# Designing a minibinder against Ycf3

A methionine flanked by phenylalanine and isoleucine side chains sits at the heart of this site on photosystem I assembly protein Ycf3 from Nostoc punctiforme. The binder is a helical miniprotein of 83 residues. All structures and binding changes described here are computational predictions, not experimental observations.

Target sequence: MPRTQKNDNFVDKSFTVMADIILKILPTNKKAKEAFVYYRDGMSAQAEGEYAEALEYYEEALTLEEDTNDRGYILYNMGLIYASNGDHNKALELYHQAIELNPRLPQALNNIAVIYHYQGEKEKEAGDNEAGEALFDQAADYWIRAIRMAPNNYIEAQNWLKTTGRSQIDVFF

Starting binder: RRRRRRAEAAGLDVDRALAFLAGLSDEELEEMIEAFRRTLDYWDSIPEEERGGPEGRLQTILDAADVVLDLAEEELRRRRRRR

Predicted starting complex, target first:
């Protein structure tokens, strides 16, 4: 069974120390510095499990951050919070917004696929095999895209694609 | 090398970095070096494409951090030779 990569964007004390020092040295404009400070604080709160606080920080970061790739990372981290709380529909919303702004986020693509795969399993358990297979096809699309970006990652997903006959990637040939 | 070019384009001032490093105690410098190494080793293990591409602010911070780490290691070696 493929598994989610639940948190590839970790924050720890080492990252915070490094980022604080670098922001003192770089000549970054005030708005960009404020956006990153909120993003850092959001990551720190998320790592401590303070999810409501983390979302507040990320929302402030979004009001200030103008770089679409960095906005994509903020949205991705917000999606992780909703997914950890079991709100898969909101998580999907945020992951889709994230890849629209930053199309090179294989972590978001993988997590979208995991949710679609989970939903497909639930449809099959409820007796709707056709809906389940359609959701598996959606999961496969997202996993193929993630694997193309990071072909040495997502080994469980690669195996699942092969065993279900959905693989179109030449990663082992 | 690509990180250094991007850091310099973002305006990394080596003299400002050196002044900051000179103000650290030996213990603070050693702790900083360890924090930078740990963080950069983690992020270097992730393909650049997965980090939001080469032009994002995270990548700019990582590029600058790599240059500053080199400077910090040189400063620590200098201090150890003078003891």
């Amino acid at each position: 069974m493929p598994r989610t990569q639940k948190n590839d964007n970790f924050v720890d004390k080492s990252f915070t120390v490094m980022a604080d020092i670098i922001l003192k040295i770089l000549p970054t404009n005030k708005k960009a510095k404020e956006a990153f400070v909120y993003y850092r604080d959001g990551m720190s709160a998320q790592a401590e499990g303070e999810y409501a606080e983390a979302l507040e920080y990320y929302e402030e970061a979004l009001t200030l951050e103008e770089d679409t790739n960095d906005r994509g990372y903020i949205l991705y981290n917000m999606g992780l919070i909703y997914a950890s709380n079991g709100d898969h529909n909101k998580a999907l919303e945020l992951y889709h917004q994230a890849i629209e702004l930053n199309p090179r986020l294989p972590q978001a693509l993988n997590n979208i696929a995991v949710i679609y795969h989970y939903q497909g399993e639930k449809e099959k358990e409820a007796g709707d095999n056709e809906a389940g297979e359609a959701l598996f096809d959606q999961a496969a699309d997202y996993w193929i895209r993630a694997i193309r970006m990071a072909p040495n990652n997502y080994i469980e997903a690669q195996n699942w694609l092969k065993t279900t006959g959905r693989s179109q990637i030449d990663v082992f040939f | 090398r690509r990180r250094r070019r991007r850091a310099e384009a973002a305006g990394l001032d080596v003299d400002r970095a050196l002044a900051f490093l000179a103000g650290l105690s030996d213990e603070e410098l050693e702790e900083m070096i360890e924090a930078f190494r740990r963080t950069l080793d983690y992020w270097d293990s992730i393909p650049e494409e997965e980090r939001g591409g080469p032009e994002g602010r995270l990548q700019t911070i990582l590029d600058a951090a790599d240059v500053v780490l080199d400077l910090a290691e040189e400063e620590l070696r200098r201090r150890r030779r003078r003891r």

Changes are always in the binder. Each variant is compared with the reference, the best design up to that point.

## Glutamine in place of Thr39, lysine in place of Gly52, leucine in place of Arg57

Thr39 hydrogen-bonds to the target backbone at Ser14 and Phe15, and Gly52 to target Tyr73. Arg57 lies against target Phe36 and forms salt bridges with Glu65 and Asp70.

Predicted binding is essentially unchanged, so the reference stays. In a shifted pose, Gln39 hydrogen-bonds to target Ser14, Lys52 meets target Leu80, and Leu57 touches target Tyr39, Asp70 and Ile74. Gains and losses may cancel.

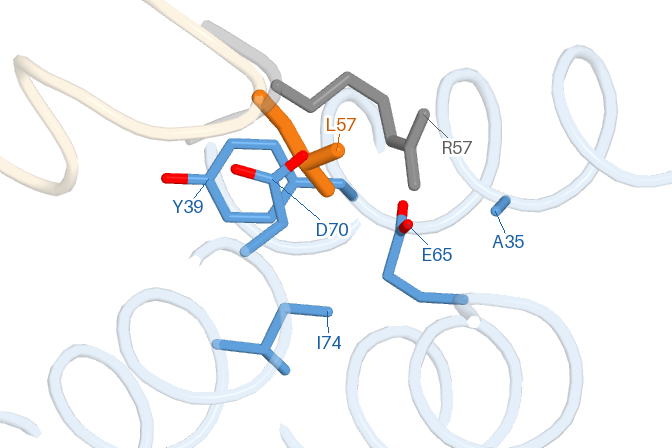
Leucine (orange) in place of Arg57 (gray, overlaid on the new pose), with target residues including Tyr39, Glu65 and Asp70 in blue. These views use one predicted model apiece and draw its polar contacts as dashes; the text follows the consensus of the predictions, so the two can differ.

## Leucine in place of Arg57

Here only Arg57 changes, removing the helix 5 charge that pairs with target Glu65 and Asp70.

Predicted binding is stronger, and this becomes the reference. Leu57 keeps the contact with target Phe36, suggesting that nonpolar packing matters more here than salt bridges. The accompanying changes apparently masked this benefit before.

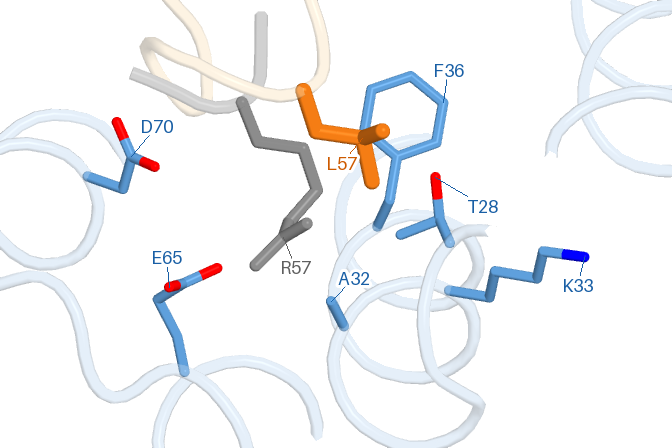
Leucine in place of Arg57, near target Phe36, Glu65 and Asp70.

## Tyrosine in place of Leu62

Leu62, in helix 5, only grazes target Met18.

The variant comes out behind in the prediction. Tyr62 finds no lasting partner, the pose moves, and binder Leu40 loses target Met18. The larger ring may not fit these surroundings.

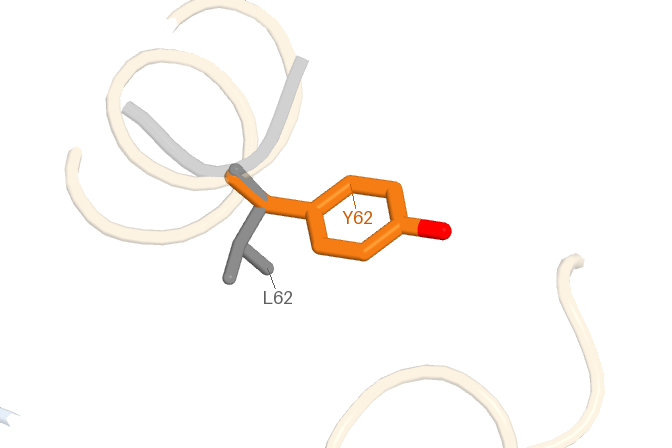
Tyrosine in place of Leu62, with the old binder overlaid on the new pose.

## Histidine in place of Tyr42, valine in place of Gly52, leucine in place of Thr60

Tyr42 rests on target Phe10 and hydrogen-bonds to the Asp8 backbone. Gly52 bonds to target Asn9, and Thr60 touches target Leu26.

The combination is predicted to be tolerated, without gain, and is not kept. His42 and Leu60 retain the packing partners, while Val52 reaches target Tyr73, Tyr76 and Gln107. Lost polar contacts may offset the added packing.

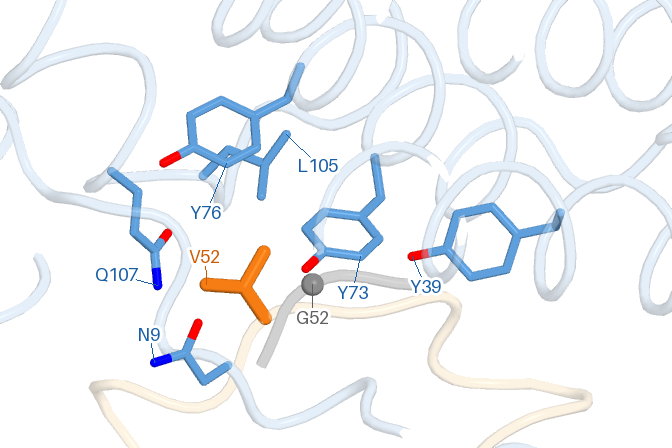
Valine in place of Gly52, near target Tyr73, Tyr76 and Gln107.

## Methionine in place of Arg16, isoleucine in place of Met32, tyrosine in place of Thr39, serine in place of Glu55

Arg16 and Thr39 hydrogen-bond to the backbone of the target's hydrophobic helix. Met32 touches target Ile21, and Glu55 bonds to target Asn69.

Predicted binding is slightly reduced. The replacements keep similar neighbors, but those backbone hydrogen bonds disappear, which could account for the small cost.

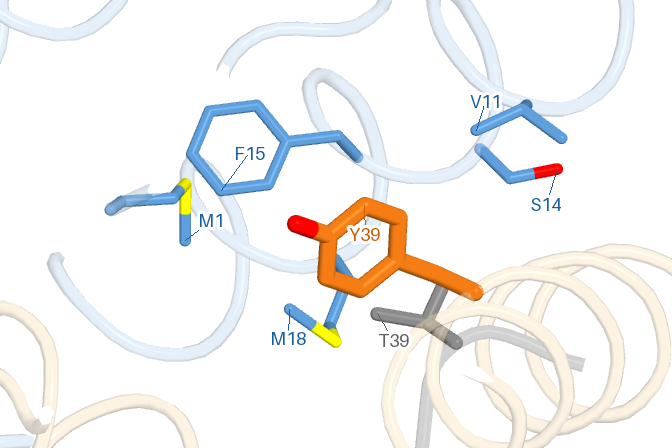
Tyrosine in place of Thr39, beside target Val11, Ser14, Phe15 and Met18.

## Tryptophan in place of Leu62

The largest aromatic side chain replaces a leucine at the fringe of target Met18.

Predicted binding is weaker. Trp62 reaches target Phe10, Phe15 and Met18, but binder Leu58 loses target Phe15 and binder Tyr42 loses its bond to target Asp8. The indole seems to gain contact at its neighbors' expense.

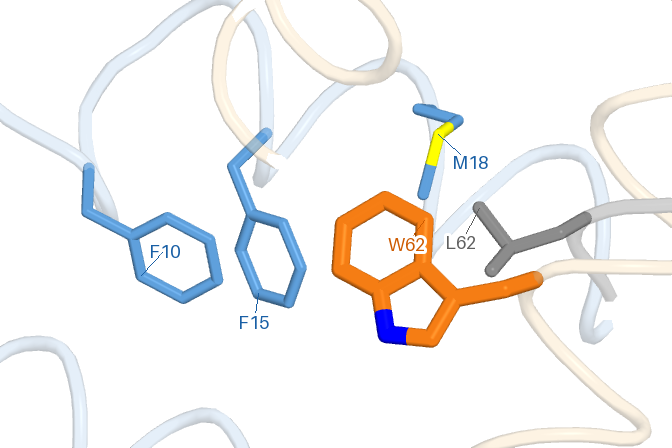
Tryptophan in place of Leu62, with target Phe10, Phe15 and Met18.

## Tyrosine in place of Phe36

The binder's Phe36, in helix 3, nestles among target Met18, Ile21 and Ile22.

Adding a hydroxyl is predicted to be severely damaging, and no reliable pose emerges. A likely reason is the cost of burying a polar group among side chains that offer it no good hydrogen bond.

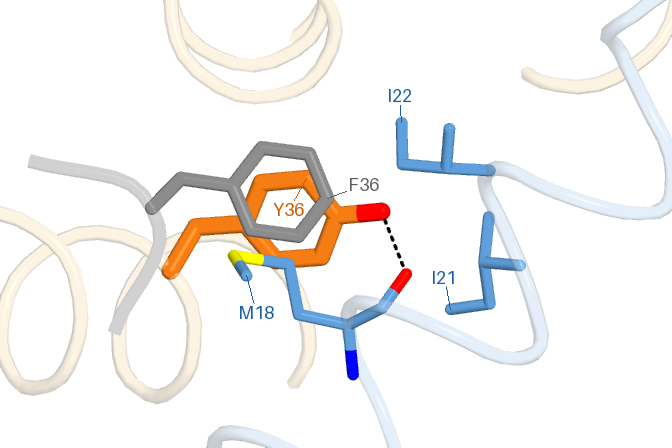
Tyrosine in place of binder Phe36, with target Met18, Ile21 and Ile22.

## Proline in place of Asp13, tyrosine in place of Phe20 and Leu62

Asp13, in a loop, brushes target Ile25. Phe20, in helix 2, covers target Ile21 and Ile25, while Leu62 hardly reaches target Met18.

This variant comes out behind in the prediction, although Pro13 adds target Pro27, Tyr20 adds target Lys24, and Tyr62 meets target Phe15 and Met18. Losses elsewhere, including binder Arg38's salt bridge to target Asp12, may outweigh these gains.

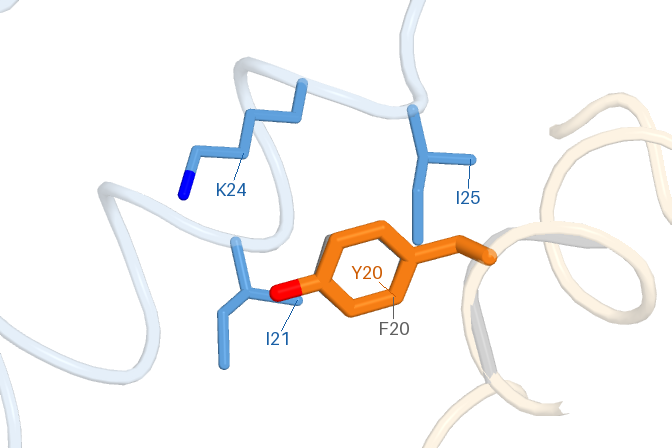
Tyrosine in place of Phe20, overlaid in the new pose near target Ile21, Lys24 and Ile25.

## Proline in place of Thr39 and Glu55, alanine in place of Asp44, tyrosine in place of Leu62

In helix 3, Thr39 contacts target Ser14, Phe15 and Met18, while Asp44 has no steady target partner. Loop residue Glu55 bonds to target Asn69, and Leu62 skims target Met18.

Predicted binding is improved, and all four changes enter the reference. Pro39 keeps threonine's neighbors without the hydrogen bonds, and Ala44 stays clear of the target. Pro55 settles on target Tyr39, Asp70 and Tyr73, and Tyr62 on target Phe15 and Met18. Since Tyr62 alone is unfavorable, context appears to matter. The prolines may reshape or stiffen the surface, but no single change can be credited.

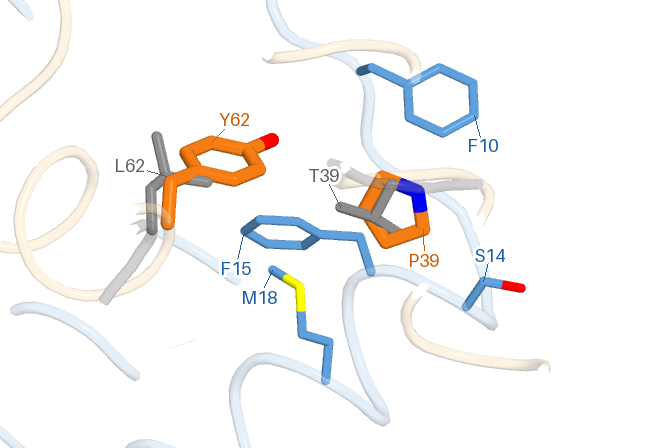
Proline in place of Thr39 and tyrosine in place of Leu62, with target Phe10, Ser14, Phe15 and Met18.

## Arginine in place of Tyr42, valine in place of Pro55, tryptophan in place of Leu57

Tyr42 contacts target Asp8 and Phe10, Pro55 sits on target Tyr39, Asp70 and Tyr73, and Leu57 touches target Thr28 and Phe36.

Together these changes reduce predicted binding. Arg42 pairs with target Asp12 and Trp57 hydrogen-bonds to target Glu65 and Asp70, but Arg42 leaves target Phe10 and Val55 makes only glancing contact. The new polar interactions probably fail to repay the lost packing.

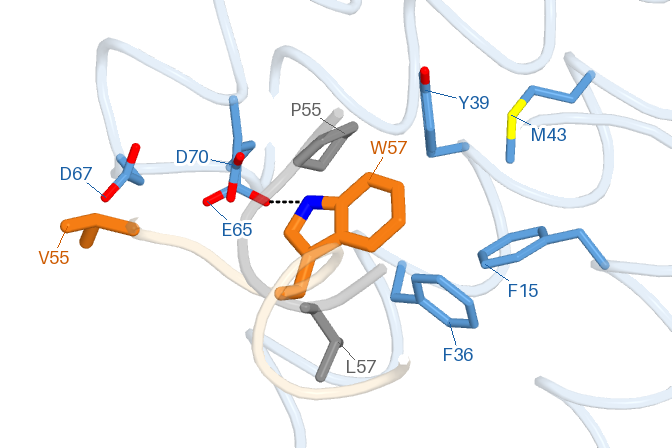
Tryptophan in place of Leu57 and valine in place of Pro55, near target Phe36, Tyr39, Glu65 and Asp70.

## Tryptophan in place of Tyr42, serine in place of Gly53, lysine in place of Pro54

Tyr42 lies on the target loop bearing Asp8 and Phe10. Gly53 and Pro54, where helix 4 ends, scarcely touch the area around target Tyr73.

The variant comes out ahead in the prediction and becomes the reference. Trp42 spreads across target Asp8, Asn9 and Phe10. Ser53 hydrogen-bonds to target Gln107, and Lys54 to target Asn9 and Tyr73. Broader packing, the new hydrogen bonds or both may contribute.

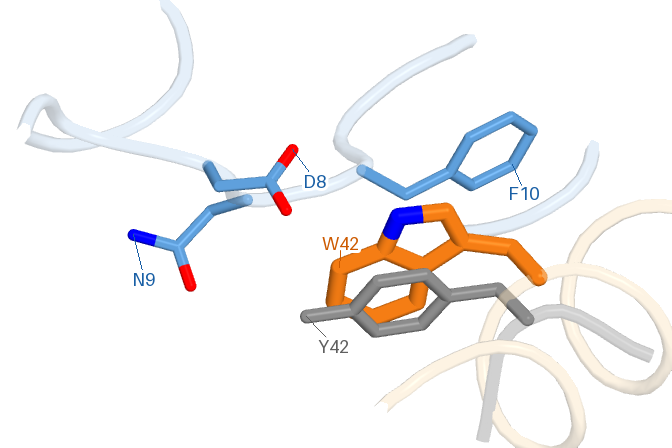
Tryptophan in place of Tyr42, beside target Asp8, Asn9 and Phe10.

## Valine in place of Phe36, leucine in place of Ser53, methionine in place of Pro55

Binder Phe36 spans target Met18, Ile21 and Ile22, Ser53 bonds to target Gln107, and Pro55 rests on target Tyr39, Asp70 and Tyr73.

Predicted binding is far weaker. The pose shifts, Val36 falls short of target Ile22, and Leu53 gives up the Gln107 bond. Met55 adds target Asn9 and Met43 but loses Asp70. An underfilled core is a plausible cause, though it is not isolated here.

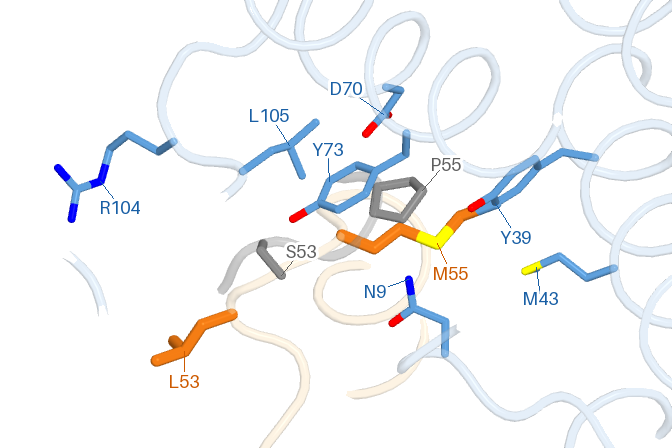
Methionine in place of Pro55 and leucine in place of Ser53, near target Asn9, Tyr39, Met43 and Tyr73.

## Methionine in place of Ala10

Ala10, in helix 1, makes only marginal contact with target Leu26.

The change is predicted to be highly damaging. Met10 remains just as marginal, and the scattered contact changes elsewhere do not explain so large an effect.

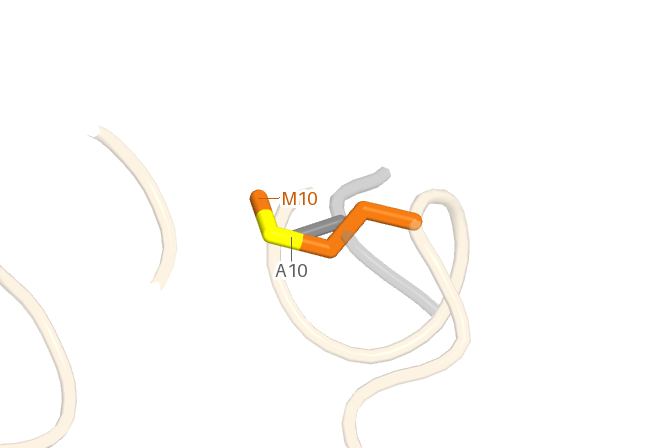
Methionine in place of Ala10, with the old binder overlaid on the new pose.

## Tyrosine in place of Trp42, leucine in place of Pro55, valine in place of Ala64

Trp42 covers target Asp8 through Phe10, Pro55 contacts target Tyr39, Asp70 and Tyr73, and Ala64 grazes target Ile22 and Leu26.

Predicted binding is reduced. Val64 engages both its neighbors more fully, but Tyr42 covers less of the loop, Leu55 trades target Tyr73 for Phe36, and binder Ser53 loses target Gln107. These losses may outweigh the extra packing.

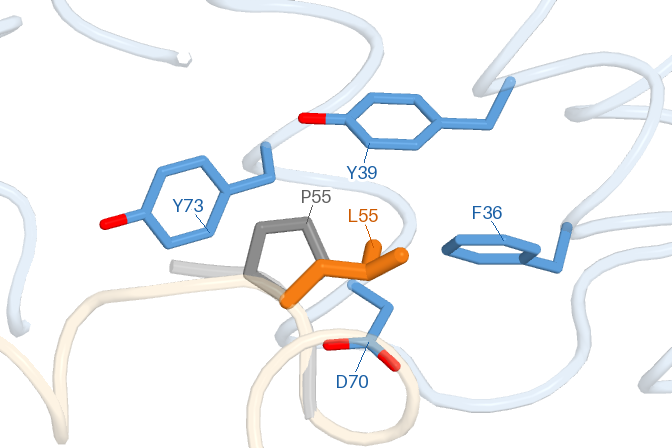
Leucine in place of Pro55, with target Phe36, Tyr39, Asp70 and Tyr73.

## The resulting design and what Ycf3 favors

The best design carries Pro39, Trp42, Ala44, Ser53, Lys54, Pro55, Leu57 and Tyr62. Its predicted binding is far stronger than the starting binder's, with moderate confidence in the modelled interface.

Final binder: RRRRRRAEAAGLDVDRALAFLAGLSDEELEEMIEAFRRPLDWWASIPEEERGSKPGLLQTIYDAADVVLDLAEEELRRRRRRR

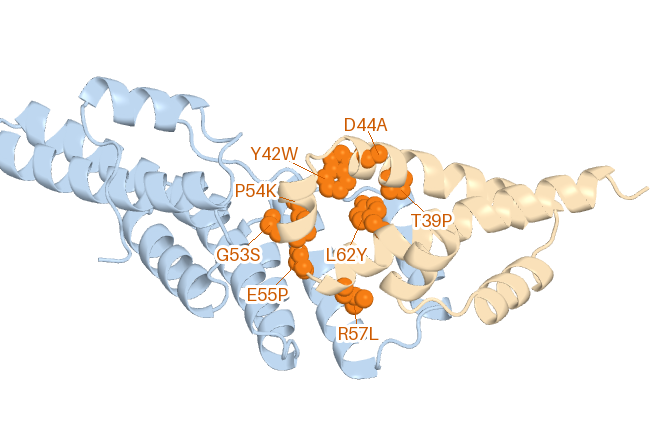
The final complex, with the target pale blue, the binder pale orange and the changed side chains as orange spheres.

The predictions favor a nonpolar face against target Phe15, Met18, Ile21, Ile22 and Ile25. Binder Phe36 is central, supported by Phe20, Met32, Leu58 and Ile61. At binder position 57, leucine against target Phe36 is preferred to a salt-bridging arginine.

Around this core, the favored binder has a broad aromatic at 42, hydrogen-bonding side chains at 53 and 54, and prolines at 39 and 55, although these are supported only in combination. The predictions argue against a hydroxyl on binder Phe36, probably against a smaller residue there, and against methionine at 10. Every variant that replaces Pro55 falls behind, always alongside other changes. A large aromatic at 62 is disfavored on its own, with tyrosine coming out ahead only together with Pro39, Ala44 and Pro55.